# Fitting a minibinder to a sugar transporter subunit

The target is subunit IIA of a PTS sugar transporter from Clostridia. Its site combines a helical face, partly hydrophobic and partly charged, with neighbouring loops.

Target sequence: MAGIQLHTDADLVEVSLEAETSEQVIRELGKRVLAKGYIDEEFIENLLAREKEFPTGLETVYPIAIPHVGGHCHKSFLAVAVLKKPVTFMAMEGTGKELDVRCVFLFGITDPQHQVEVLKKFIFAFREEENLKKIHEATEKNEILNILKTLLDDGLVVDNVVKEAKC

The starting binder has 71 residues and meets the site with two helices: MSFSRESLDLILEVLEEEREKAEEFLERRRRDGEYSEEEVRRIYDQFDRNAERRIRRLLRRLRRRYERRRR

Folding the sequences together gives this model.
Amino acid sequence: MAGIQLHTDADLVEVSLEAETSEQVIRELGKRVLAKGYIDEEFIENLLAREKEFPTGLETVYPIAIPHVGGHCHKSFLAVAVLKKPVTFMAMEGTGKELDVRCVFLFGITDPQHQVEVLKKFIFAFREEENLKKIHEATEKNEILNILKTLLDDGLVVDNVVKEAKC
Amino acid sequence: MSFSRESLDLILEVLEEEREKAEEFLERRRRDGEYSEEEVRRIYDQFDRNAERRIRRLLRRLRRRYERRRR
Repeated sequence: MAGIQLHTDADLVEVSLEAETSEQVIRELGKRVLAKGYIDEEFIENLLAREKEFPTGLETVYPIAIPHVGGHCHKSFLAVAVLKKPVTFMAMEGTGKELDVRCVFLFGITDPQHQVEVLKKFIFAFREEENLKKIHEATEKNEILNILKTLLDDGLVVDNVVKEAKC
Repeated sequence: MSFSRESLDLILEVLEEEREKAEEFLERRRRDGEYSEEEVRRIYDQFDRNAERRIRRLLRRLRRRYERRRR
């Protein structure tokens, strides 16, 4: 199927990440993506700057954040954290409203013209609050990966899935 | 309709509208013979910034509308 595909795997998913600030969350996920060779260090600083300029907090029943910056990455990717306890992210409206976020969906794309397509997929999937509930309640990385594959379908490639499935 | 549902619908609408504008602008550029990868990237960046500004403005208005209802 044609369209953008985000790459992820168990190394890019965490089900109980400890962090005190949104910057720490972004840096922790960014380090994992950096270790995969999908970005360079400048991408992380660009991502932090963009989150400050245009916050990505979404005020759903289960508040989430979708930190992203288009272009200048080597492979399109998705990294996800379910946080052990809520971390403050700013709401997208840019008024300084604070959201207690427990799930963070951090992504990058190689071609900025596809950024809107990715954003629409996330927003459309999260209109159904049951989808967010399942992610927030997950206790295993494979639960998160399976949910994301269902929601994003041909928009997500899960690498190294055979190793995790053999438990 | 809740604020969260209405805000997500608003974001989707603005994103699609700005994407359509960018595609139309680029189509005219191709027809006129103007094209470079850097220029295409700048055009998408411009419309992304337009979307961001519109989303902020509209969400603030939506928030104020809901705050008045909750009294």

All structures and outcomes here are computed, not measured. Each design makes substitutions in the parent sequence, the best binder so far, and is compared with it.

## 1. D9W and I11W

What would you expect D9W and I11W to do to binding strength? Weaken it, the prediction says. In helix 1, D9 trades its salt bridge to target R127 for tryptophan packing against target F124. W11 keeps target I123 and adds I66 and M92, but the binder's L8 and L15 each lose a contact. The large rings may disturb their neighbours' fit.

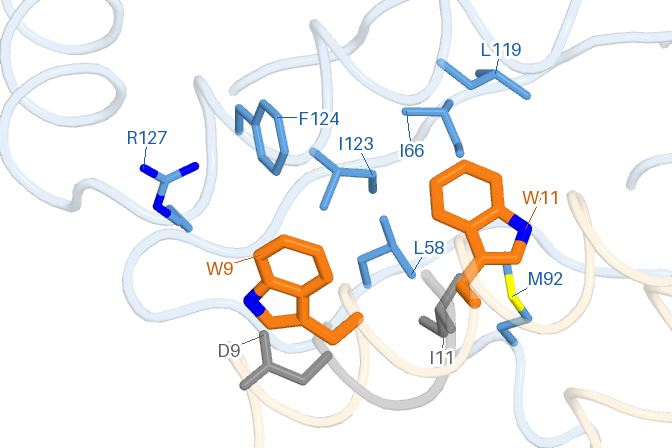
D9W and I11W near target I66, M92, I123, F124 and R127, with old side chains gray, new ones orange and target residues blue. In every panel, a dashed line is a polar contact in that particular model; the discussion ignores those that don't recur across predictions.

## 2. F3Y and R56Q

Would the variant with F3Y and R56Q be preferred over the parent sequence? Yes, it is predicted to bind better. In helix 1, Y3 still rests on target E59, and its hydroxyl allows a hydrogen bond to target E93. In helix 2, the shorter Q56 leaves target E53 and F54, keeps E93 and adds G94. The binder's D48 also gains a salt bridge to target R50. Either substitution could be responsible, and both enter the parent sequence.

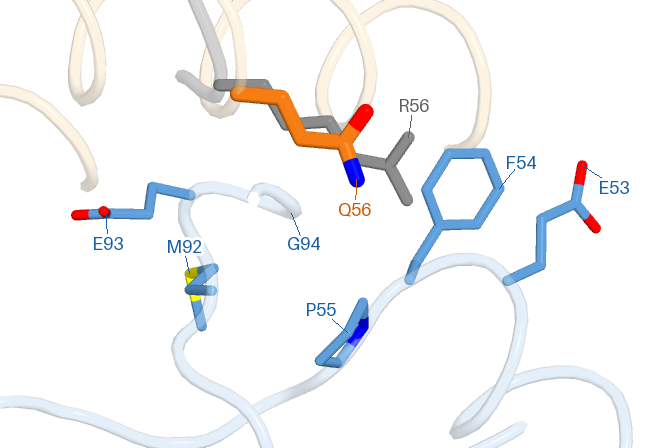
R56Q with target E53, F54, E93 and G94.

## 3. E16P and E52K

Would E16P and E52K tighten or loosen the grip? Loosen it greatly, by prediction. The two glutamates form salt bridges to target K120 and R50, respectively. No reliable pose emerges for the variant, but proline plausibly disrupts helix 1, and lysine could repel target R50.

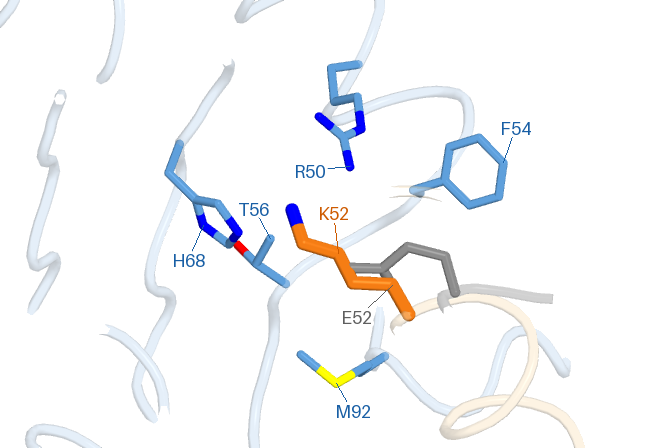
E52K with target R50 and F54.

## 4. R41M and R63D

What do R41M and R63D do to predicted affinity? They lower it. Both lie in helix 2. M41 touches target P112 as arginine does. D63 gains a salt bridge to target K97 but replaces those to target E59 and E93 with like-charge encounters, probably a poor exchange.

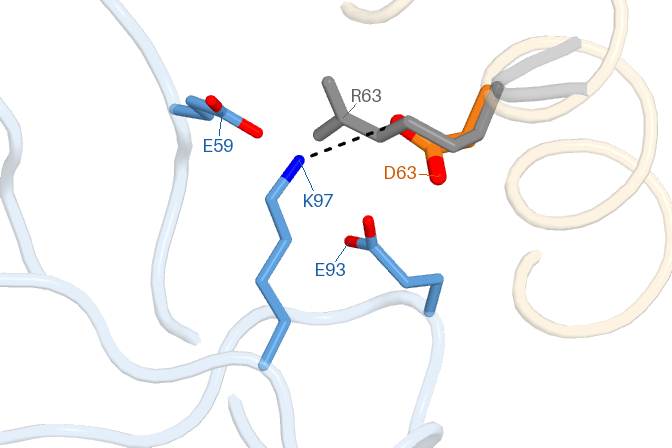
R63D among target E59, E93 and K97.

## 5. E52V and R53T

What might E52V and R53T do to binding strength? Probably nothing, by prediction. In helix 2, V52 keeps target F54 but loses the salt bridge to target R50, while T53 lets go of F54. Neither lost contact seems essential. The parent sequence stays.

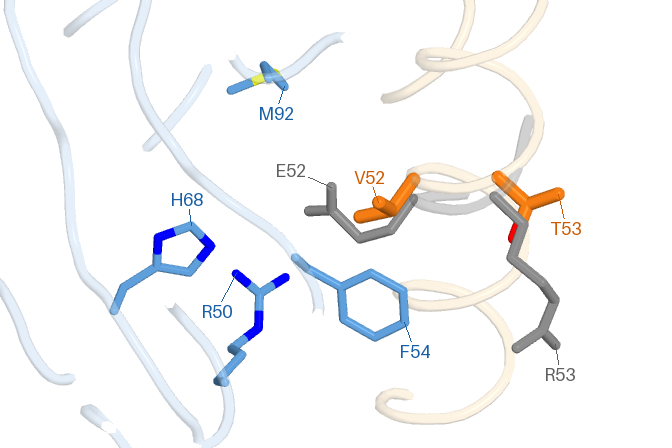
E52V and R53T near target R50 and F54.

## 6. R19K and E52M

Would the variant with R19K and E52M be preferred? Yes, its predicted binding is stronger. In helix 1, K19 lies against target V116 as arginine does. M52 gives up target R50 and keeps F54, whose ring may suit a flexible hydrophobic chain. The credit cannot be divided, and both join the parent sequence.

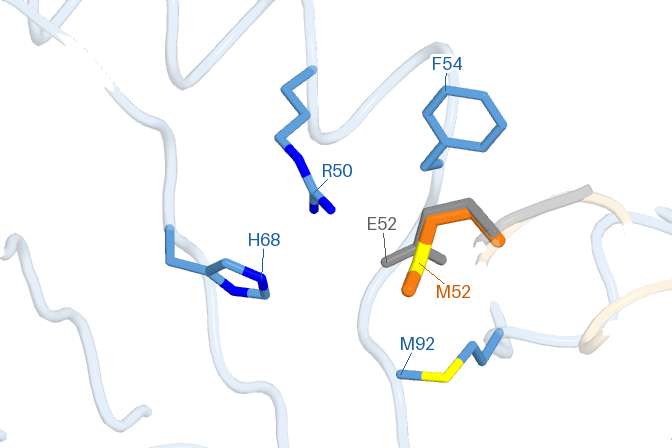
E52M with target R50 and F54.

## 7. R41A and D48F

Would R41A and D48F tighten or loosen the modelled grip? Loosen it. A41 loses target G71 and a hydrogen bond to the backbone of target T110, merely grazing P112. Also in helix 2, F48 packs against target H68, Q115, V116 and L119, but sacrifices aspartate's salt bridge to R50 and hydrogen bond to Q115.

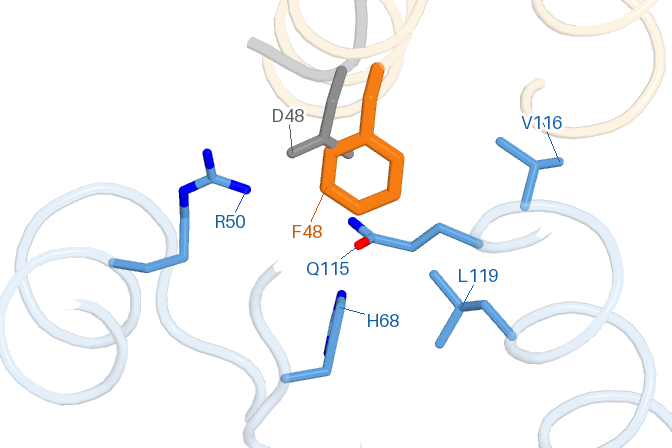
D48F with target R50, H68, Q115, V116 and L119.

## 8. S4T and D48F

What do S4T and D48F do to computed affinity? They reduce it. In helix 1, T4 preserves serine's hydrogen bond to the backbone of target E59 and adds contact with target T60. F48 again replaces polar bonds with packing, and the binder's R41 loses its bond to target T110.

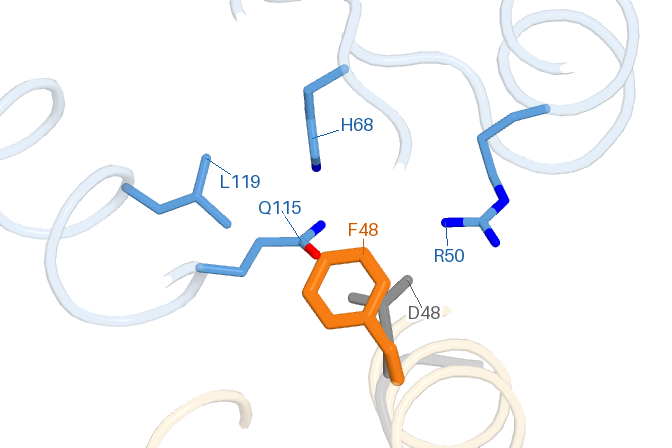
D48F with target R50, H68, Q115 and L119.

## 9. E16D and D48F

What would you expect of E16D and D48F? Weaker binding is predicted. The shorter D16 retains the salt bridge to target K120, while F48 makes the same exchange as before. All three D48F designs fall behind, although the binder's D45 picks up target R50 each time. This suggests, without isolating it, that aspartate's polar bonds outweigh the ring's packing.

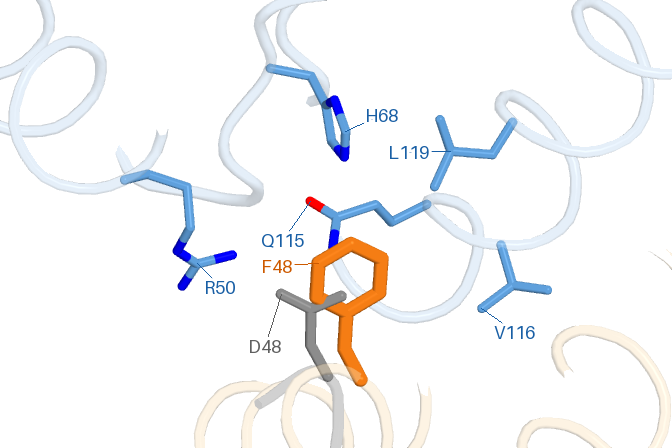
D48F beside target R50, H68, Q115, V116 and L119.

## 10. D45E and R49D

Would the variant with D45E and R49D be preferred? No, the parent sequence is predicted to bind better. In helix 2, D45 has no steady partner, and E45 only brushes target G70. D49 pairs with target R50 but abandons arginine's salt bridge to target E53 and its packing against F54. The binder's R41 again loses target T110.

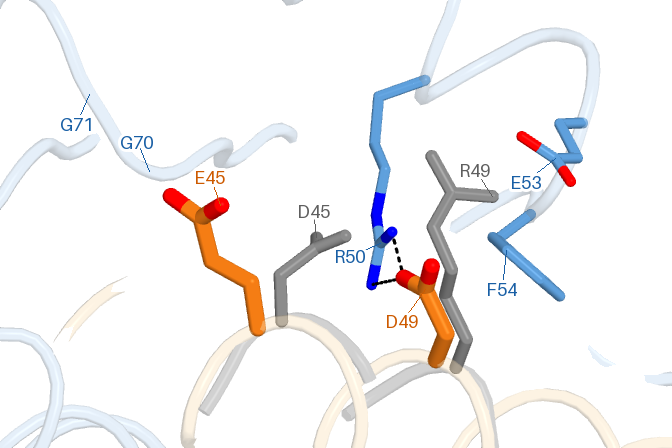
D45E and R49D near target R50, E53, F54 and G70.

## 11. K19E and R49D

Would K19E and R49D tighten or loosen the predicted grip? Loosen it. E19 still touches target V116, though the binder's L15 no longer does, and D49 repeats its switch to target R50. Two setbacks with R49D suggest that a short acid poorly suits the spot beside target E53 and F54.

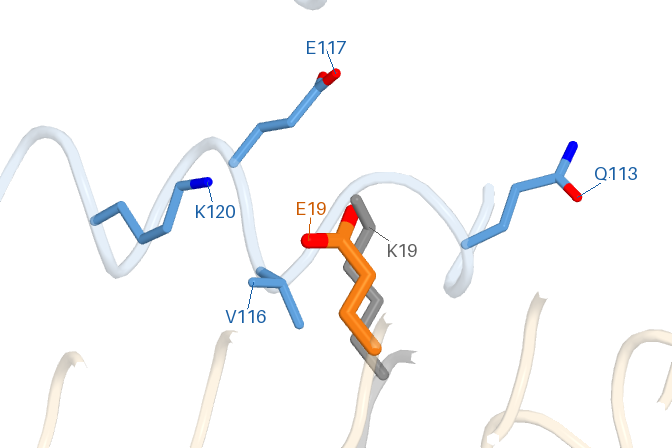
K19E near target V116, E117 and K120.

## 12. Q46E and L59I

What do Q46E and L59I do to modelled affinity? It falls. In helix 2, position 46 has no steady contact either way, and I59 meets target M92 and E93 as leucine does. These contacts do not explain the result, though the binder's S4 and R41 lose their hydrogen bonds to the target backbone.

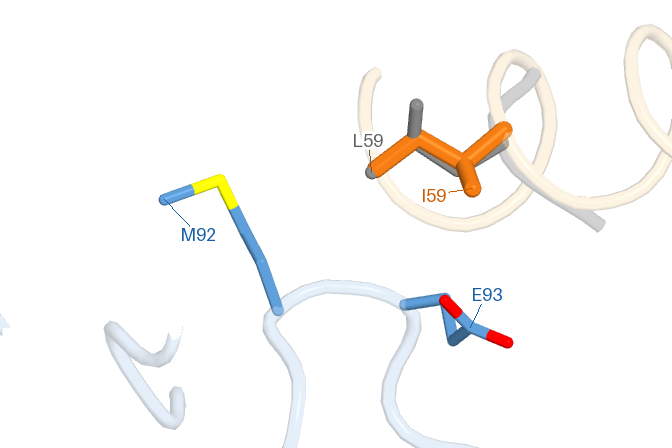
L59I with target M92 and E93.

## 13. S4G and L8D

What might S4G and L8D do to binding strength? Weaken it sharply, the prediction says. G4 loses the hydrogen bond to target E59. In helix 1, L8 nestles among target L58, T60, I123 and R127; D8 instead touches F124 and forms a salt bridge to R127, and the pose shifts. A charge probably cannot replace this hydrophobic anchor.

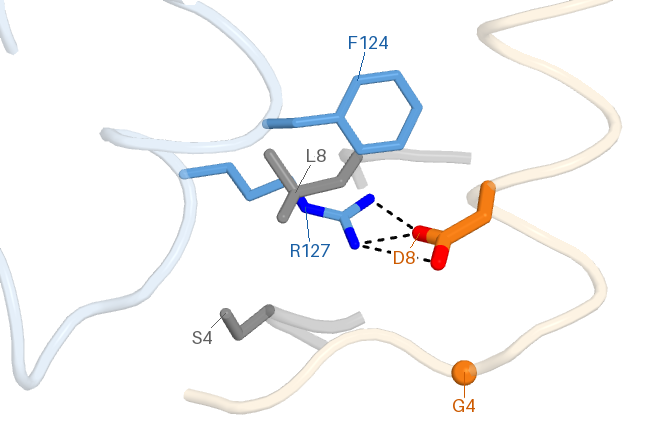
S4G and L8D near target F124 and R127, with the old binder laid onto the new pose.

## 14. L15Y and Q56V

Would the variant with L15Y and Q56V be preferred? No, predicted binding favors the parent sequence. In helix 1, Y15 keeps leucine's partners, target V116 and L119, while V56 keeps target E93 but loses G94. The binder's Y3, S4 and I11 each lose a contact, perhaps because tyrosine's bulk nudges their helix.

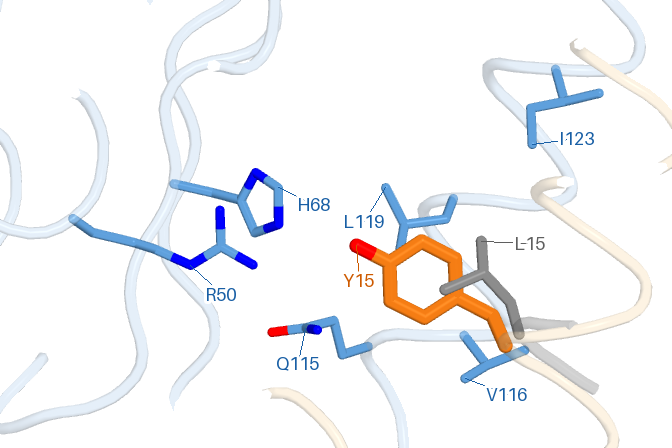
L15Y with target V116 and L119.

## 15. L59A and R60M

Would L59A and R60M tighten or loosen the computed grip? Loosen it. A59 keeps target E93 but no longer reaches M92. Next along helix 2, M60 cannot make arginine's hydrogen bonds to the backbone of target E93 and G94, and scarcely meets T95. Both likely weaken the hold on this loop.

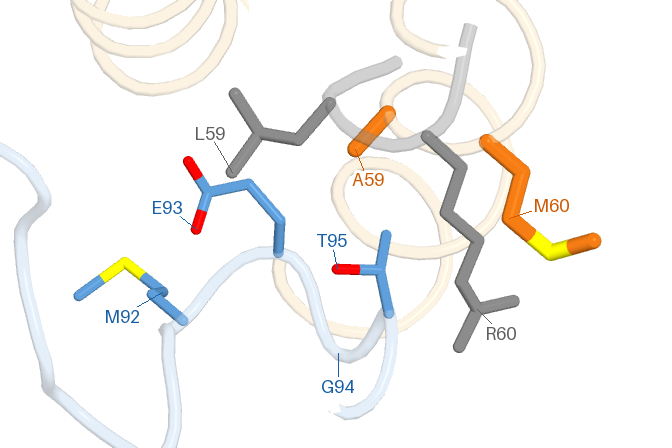
L59A and R60M with target M92, E93, G94 and T95.

## 16. R41A and Q56R

What do R41A and Q56R do to predicted affinity? They lower it greatly. A41 again loses target G71 and T110. R56 regains target F54 and a hydrogen bond to the backbone of E53, while the binder's S4, L8 and I11 each lose a contact. The result fits a preference for R41 and Q56, without separating the two.

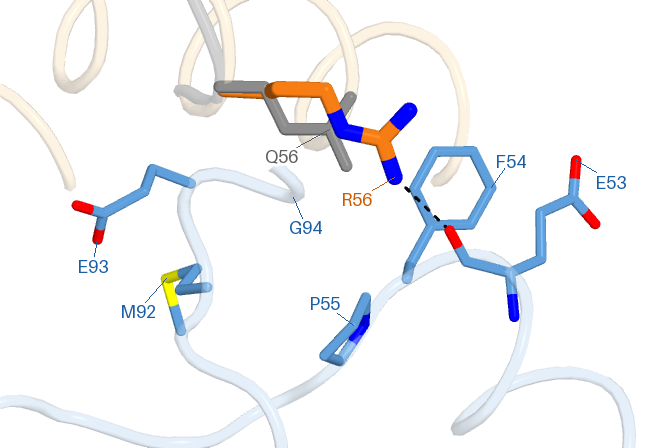
Q56R with target E53, F54, E93 and G94.

## 17. L12A and R49K

What would you expect L12A and R49K to do to binding strength? Little or nothing, by prediction. In helix 1, A12 keeps target I123 but loses K120. K49 stays positive and keeps target F54 without the salt bridge to E53, so that bridge appears dispensable. The parent sequence stays.

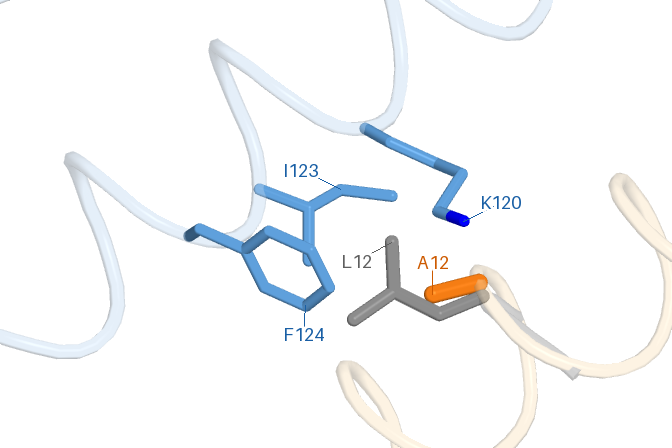
L12A near target K120, I123 and F124.

## What the target asks of a binder

Design 6 is the best overall, carrying F3Y, R19K, E52M and R56Q. It has a confidently modelled interface and is predicted to bind better than the start.

Final sequence: MSYSRESLDLILEVLEEEKEKAEEFLERRRRDGEYSEEEVRRIYDQFDRNAMRRIQRLLRRLRRRYERRRR

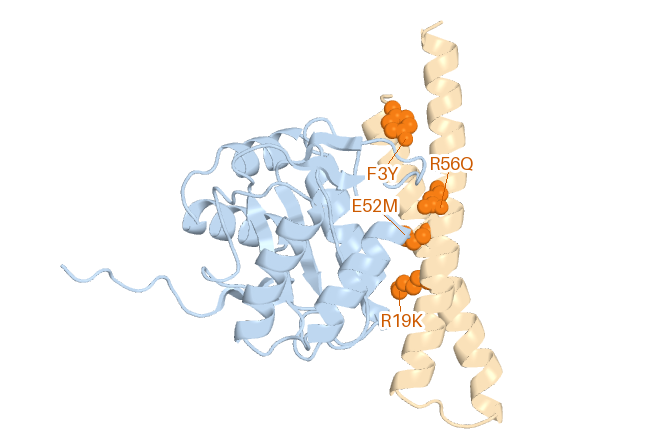
The final complex, target pale blue and binder pale orange, with side chains that differ from the start as orange spheres.

Because substitutions come in pairs, advice on single positions is inference. On helix 1, the predictions favor medium-sized hydrophobic residues at 8, 11 and 15, against target L58, I123, V116 and L119, and an acid at 16 facing target K120. Y3 and S4 supply hydrogen bonds, while position 12 appears to tolerate alanine.

On helix 2, they favor R41 reaching the backbone of target T110, D48 pairing with target R50 and Q115, and a long positive side chain at 49 beside M52 on target F54. Q56, L59 and R60 hold the target's M92–T95 loop, and R63 answers its acidic E59 and E93.

The predictions disfavor acids at binder positions 8, 49 and 63, large rings at 11, 15 and 48, alanine at 41, and the pairing of proline at 16 with lysine at 52. New contacts alone do not ensure better predicted binding, especially when they cost existing ones.